# Fitting a helical minibinder to a DUF192 protein

The site on this DUF192 domain-containing protein poses a mixed chemical problem. Much of it is loop, with greasy side chains, backbone polar groups and charged residues close together. A binder has to cover the nonpolar parts without stranding polar groups away from water.

Target sequence: MFRRAAIVGLYFVVVSGVADQGPRADCSSDASFWVAMKEVWVEFSAEEEKPLVLAAWIAKSPEQRARGFQGVCPGLVIERSLLFSFPAPVHANFHMTGVALPLDIVFMDVSRQVIDIQRMTLQESNQPTRYYRPNTEFYFALEAVAGRLDQLRRNPGLWRMRVSNRSH

Starting minibinder, 85 residues: MEKVKVEKFVKKILKKKKEDGEIKEDLKNEESAYDLYYELYAMLIVELFKSGQLTDKTFKEKIKDYQKELEKYAEEEFKKLKKEF

Predicted complex (target, then binder):
Amino acid sequence: MFRRAAIVGLYFVVVSGVADQGPRADCSSDASFWVAMKEVWVEFSAEEEKPLVLAAWIAKSPEQRARGFQGVCPGLVIERSLLFSFPAPVHANFHMTGVALPLDIVFMDVSRQVIDIQRMTLQESNQPTRYYRPNTEFYFALEAVAGRLDQLRRNPGLWRMRVSNRSH
Amino acid sequence: MEKVKVEKFVKKILKKKKEDGEIKEDLKNEESAYDLYYELYAMLIVELFKSGQLTDKTFKEKIKDYQKELEKYAEEEFKKLKKEF
């Protein structure tokens, strides 16, 4: 509603507000910034579909989950996905404050079955925080740069996630 | 190593969305059209990084010109698509 004037009619006038949503000068491109998070392989599979395999950081602690992709430089956001793992079912909200690029988020239940996929847009600096969540509780969420999860979008409920360790 | 051209990119993405039957809902009002623009912005930035036309170092200084191009071509294509309603 508050963004209505920026769409087609006043679109060009509000472009300066969109330009404020780039990465911060002090963004982190060093993976060690998230040193506490392990890197895992995430595989999405469905019958008669080619698997989608992603490299992801796994966020298991409350601090890791709250940080998310905040302050991460665009290049690293493109290169890595972020898997949120919760110890119990949650109704948590996600937001895009401090995130450099639009993301896709996929939500999964306790069986790692995909239950919903949403696109999260850049948070405008002078606007109320926009929150994202599925209609049901979930155990897992995965964030990836917008477009990365397009393979899942046609039939989200057909897909199941597997996680395996990358470390050697 | 093919360079991304913003006009071709916009046309390609919106053609696919039209084929998938998404355009009428996406352009039904100002709010949905704004969300579609942000989707195009997101996808364009990813493509520009993949092609090397943007990097973390050059993003802030170069993004403005790409945004101007995106606005121009998105507005042109949105107008064309809305006439088909």

All structures and outcomes here come from comparing computed models of the interface, and none is measured. Each mutant is made from the running best and ranked against it.

## Helix 4 beside the target's Pro23 loop

The change p.Lys60Asn ranks far better and becomes the running best. Binder Lys60 has no steady partner, whereas Asn60 hydrogen bonds to the backbone of target Pro23. The pose also shifts, bringing binder Tyr34 onto target Thr121 and binder Tyr38 onto target Pro102, so the gain need not come from the new bond itself.

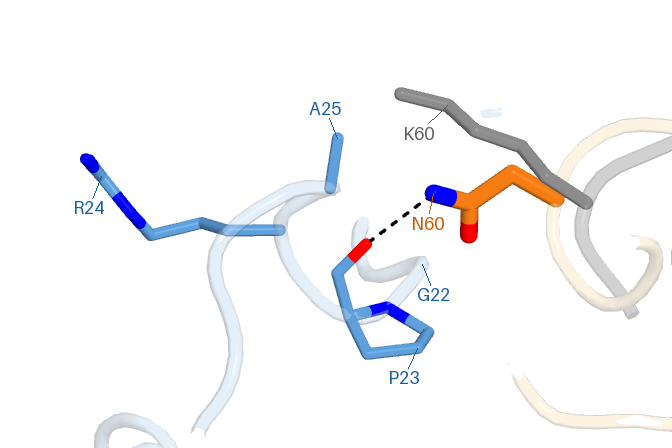
The p.Lys60Asn site, with the old side chain gray, the new one orange, and target Gly22, Pro23, Arg24 and Ala25 blue. Throughout, dashed lines are the polar contacts of just the one model drawn; the text follows the consensus of the predictions, so the two can differ.

## The face of helix 3, with helix 1 alongside

Together, p.Asp20Glu + p.Ile45Val rank better, and both are kept. On helix 1, Glu20 just grazes target Arg154, where Asp20 has no lasting contact. On helix 3, the smaller Val45 rests on target Leu101, as isoleucine does. Neither change can be credited alone.

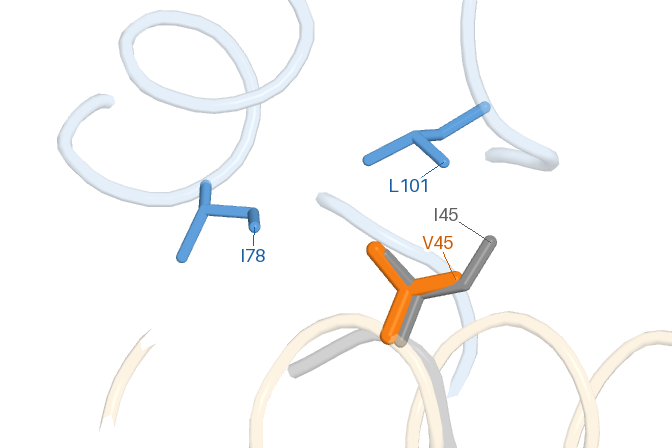
The p.Ile45Val change beside target Ile78 and Leu101.

Reversing a charge with p.Asp35Lys ranks better and is carried forward. Both side chains lie against target Arg119, but the mutant loses a backbone hydrogen bond there and puts a positive charge near target Arg130. The benefit may be indirect, since new salt bridges join binder Asp26 to target Arg153 and binder Glu31 to target Arg130.

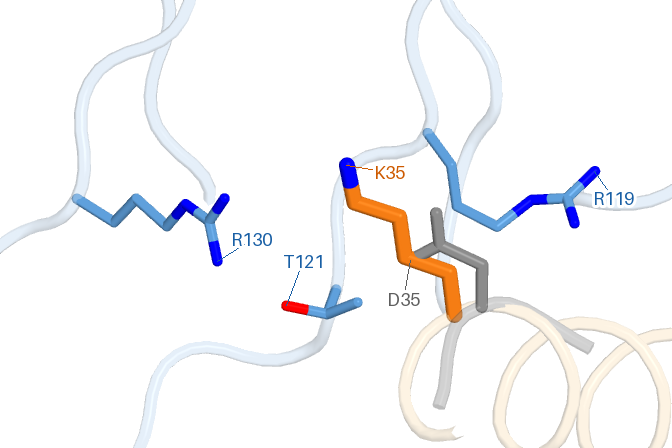
The p.Asp35Lys change among target Arg119, Thr121 and Arg130.

With p.Tyr37Asn, the design ranks far worse, so tyrosine stays. Neither residue touches the target steadily, yet the pose moves and salt bridges to target Asp150 and Arg153 disappear. The ring may support the binder's shape or orientation, though its direct contacts offer no explanation.

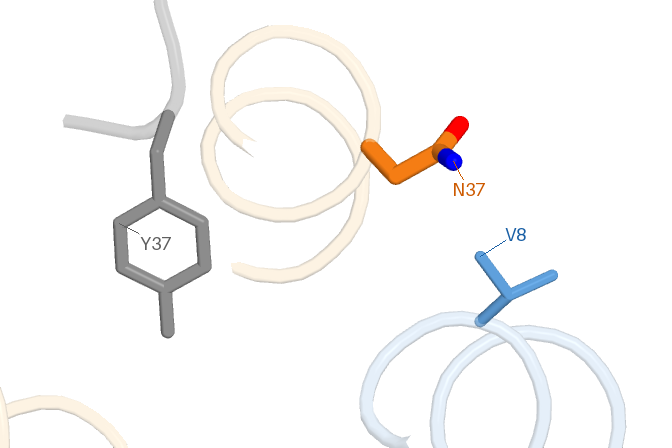
The p.Tyr37Asn change near target Val8, with the old binder laid onto the new pose.

The p.Ala42Met mutant also ranks far worse and is dropped. Binder Ala42 nestles against target Pro102 and Ala146, and with methionine the binder cannot be placed reliably. A long side chain probably overfills a space suited to a methyl group.

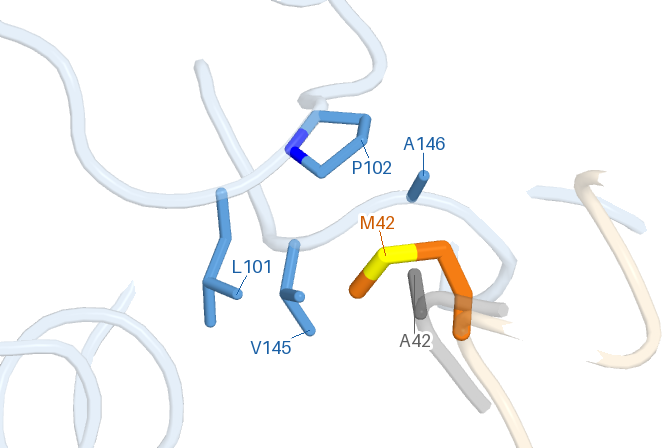
The p.Ala42Met change with target Leu101, Pro102, Val145 and Ala146.

A turn back along the helix, p.Tyr38Gln ranks better and joins the running best. Tyrosine lies against target Pro102, Thr121 and Leu122. Glutamine keeps the packing with Pro102 and Thr121 and hydrogen bonds to the Leu122 backbone. Its amide plausibly satisfies a polar group that the ring only covers.

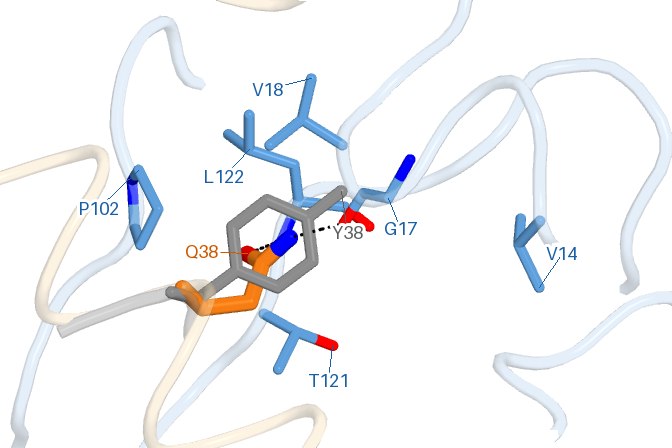
Target Val18, Pro102, Thr121 and Leu122 around p.Tyr38Gln.

## The charged edge of helix 3

The ranking holds about level with p.Glu31Tyr, and Glu31 stays. Its salt bridge to target Arg130 gives way to a hydrogen bond and packing against the same arginine, apparently an even trade.

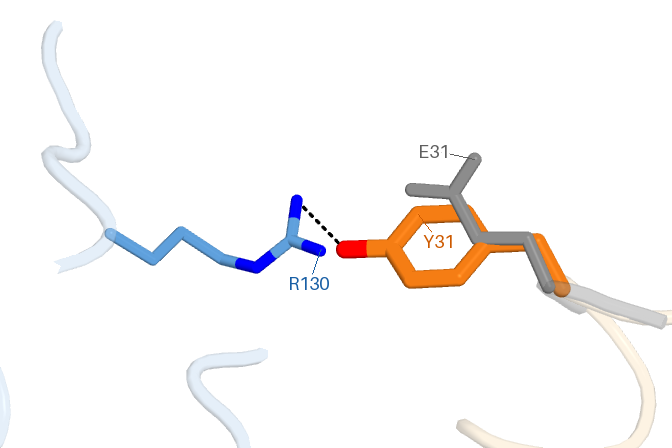
The p.Glu31Tyr change beside target Arg130.

Little changes in rank with p.Glu39Asn, which is not kept. Asparagine still leans on target Arg119 but gives up the salt bridge to it and the contact with target Gly147. It also removes a negative charge near target Asp150, so lost attraction and relieved repulsion may cancel.

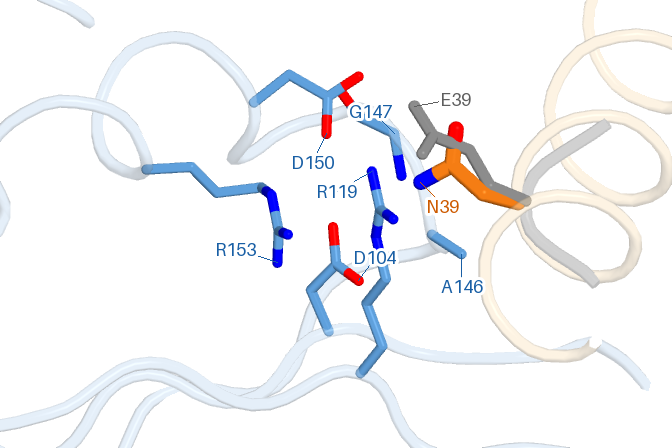
Target Arg119, Gly147 and Asp150 around p.Glu39Asn.

## Along the target's N-terminal stretch

On helix 4, p.Glu75Lys ranks about the same and is set aside. Either side chain rests against target Phe12, suggesting that this contact uses the carbon stem and is indifferent to the charge at the tip.

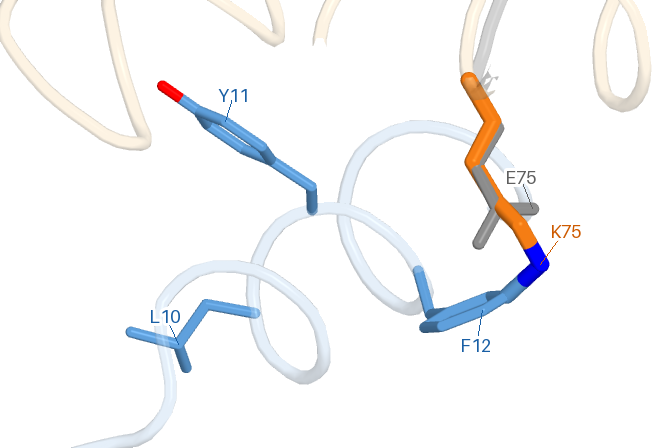
The p.Glu75Lys change near target Leu10, Tyr11 and Phe12.

Restoring lysine through p.Asn60Lys leaves the rank essentially unchanged, and the running best keeps Asn60. The hydrogen bond to the target Pro23 backbone vanishes with no steady contact in its place. That bond therefore looks dispensable by now, perhaps because the intervening changes help hold the pose.

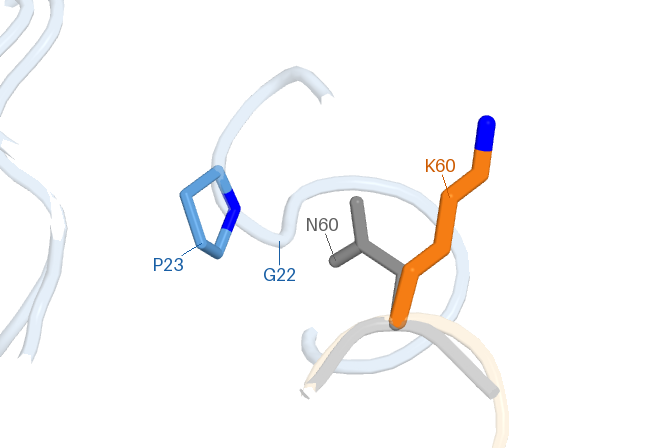
The p.Asn60Lys change beside target Gly22 and Pro23.

The helix 3 mutant p.Tyr34Asn roughly ties with the running best and is not adopted. Tyrosine hydrogen bonds to the target Gly17 backbone and touches target Thr121, while asparagine meets target Val14 instead. A new bond from binder Gln67 to the target Val15 backbone may help compensate.

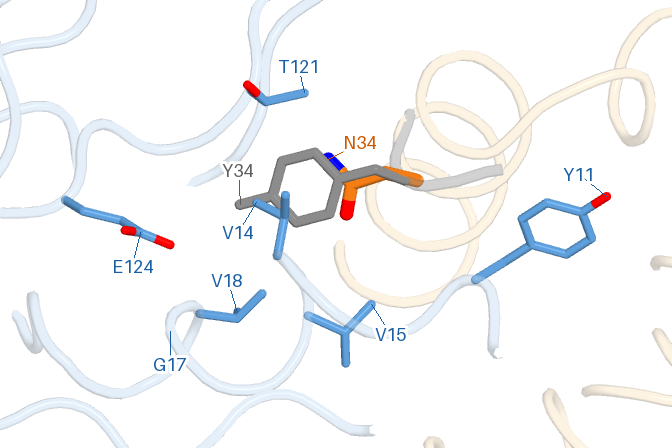
Target Val14, Gly17 and Thr121 around p.Tyr34Asn.

## Target arginines and prolines

The pair p.Glu31Leu + p.Phe59Leu ranks far worse and is discarded. Leu31 only brushes target Arg130, forfeiting the salt bridge, while Leu59 still meets target Pro23 and Pro74, without an aromatic face to lay against their rings. Backbone hydrogen bonds linking binder Lys35 to target Arg119 and binder Asn60 to target Pro23 also go. Either change, or both, could be responsible, although the tolerated Tyr31 suggests that the salt bridge itself is replaceable.

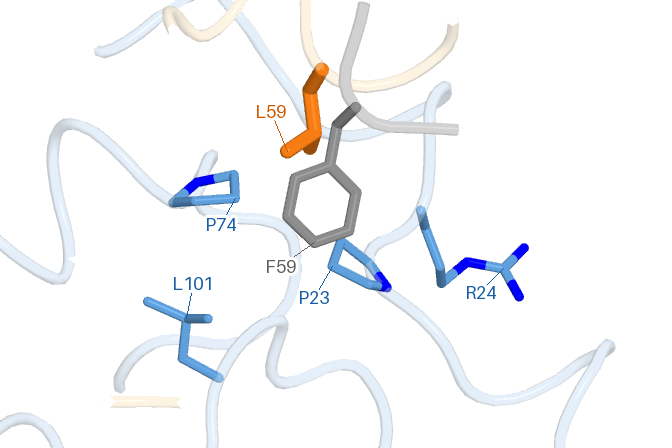
The p.Phe59Leu change among target Pro23, Arg24, Pro74 and Leu101.

Making position 35 acidic again with p.Lys35Glu ranks about level, so lysine remains. Packing and a backbone hydrogen bond with target Arg119 are present before and after, and the like charge near target Arg130 is gone. Since glutamate matches lysine, the earlier gain over aspartate may reflect length or helix preference more than charge.

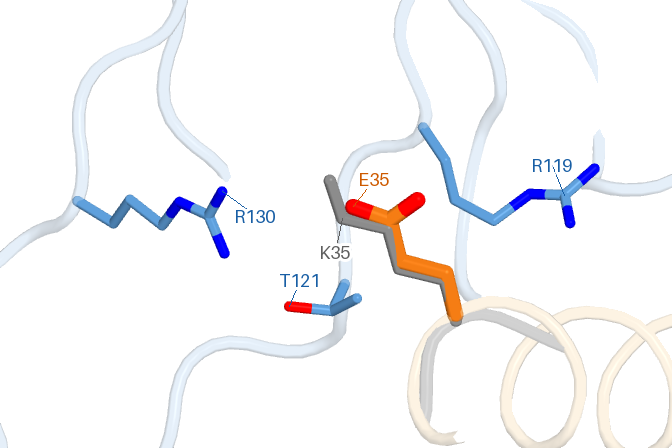
The p.Lys35Glu change among target Arg119, Thr121 and Arg130.

## Nonpolar surfaces facing helices 3 and 4

No real shift in rank follows p.Glu71Phe, and Glu71 is retained. A hydrogen bond to the target Gly17 backbone is exchanged for packing against target Ala5 and Phe12. Binder Glu75 meanwhile loses touch with that phenylalanine, so the new ring may simply replace existing contacts.

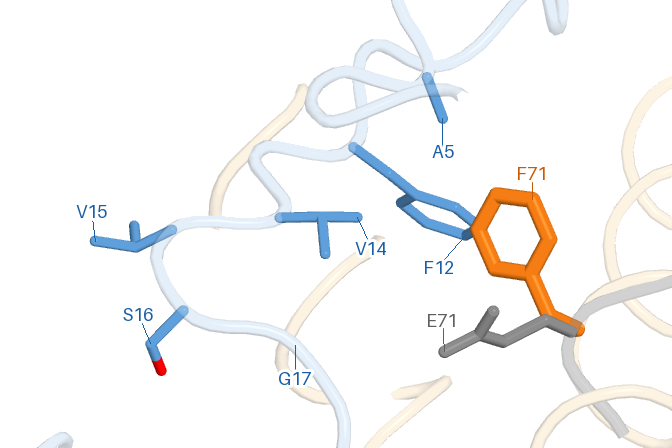
Target Ala5, Phe12 and Gly17 around p.Glu71Phe.

Adding a carbon with p.Val46Ile ranks much the same, leaving valine in place. Both branched side chains sit against target Ile78 and Val145, a patch that seems to accept the extra bulk without rewarding it.

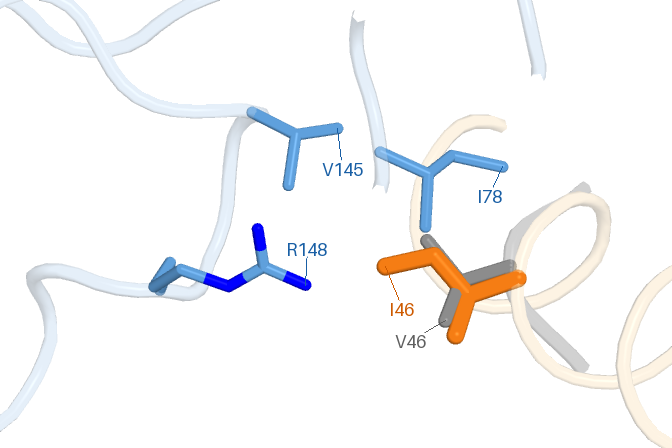
The p.Val46Ile change with target Ile78, Val145 and Arg148.

The p.Asn60His mutant ranks on a par with the running best and is not taken up. Histidine preserves the bond to the target Pro23 backbone and adds packing against that proline and target Ala25. With lysine, asparagine and histidine all comparable, this position appears permissive in the current background.

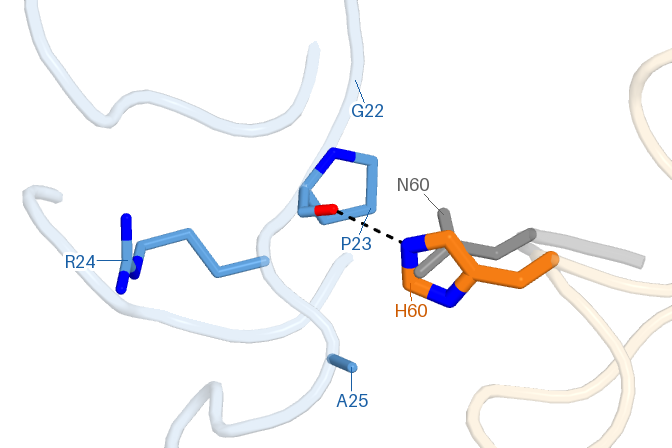
The p.Asn60His change beside target Gly22, Pro23, Arg24 and Ala25.

## The whole interface

The overall best carries p.Asp20Glu + p.Asp35Lys + p.Tyr38Gln + p.Ile45Val + p.Lys60Asn. It ranks far better than the start, and its interface is predicted with confidence.

Final sequence: MEKVKVEKFVKKILKKKKEEGEIKEDLKNEESAYKLYQELYAMLVVELFKSGQLTDKTFNEKIKDYQKELEKYAEEEFKKLKKEF

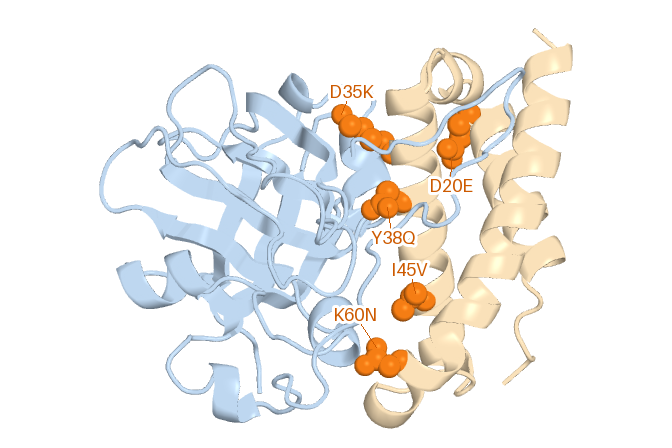
The final complex, with the target pale blue, the binder pale orange and side chains that differ from the start as orange spheres.

The predictions favor a close-fitting helix 3 at the center. Binder position 42 should stay small against target Pro102 and Ala146, and position 38 does better with glutamine, which both packs and reaches the target backbone. Branched nonpolar residues suit positions 45 and 46. Binder Phe49 and Phe59 cover the area around target Pro74, and binder Tyr37, which ends up against target Phe12 and Val18, is worth preserving.

Around that center, the predictions favor a hydrogen-bonding partner for target Arg130 at binder position 31, and lysine or glutamate over aspartate at 35. Asparagine at 60 helps greatly in the starting design but matters little later, while positions 34, 39, 71 and 75 tolerate the alternatives tried. The changes to avoid are added bulk at 42, a small polar residue in place of the ring at 37, and leucines at 31 and 59 together.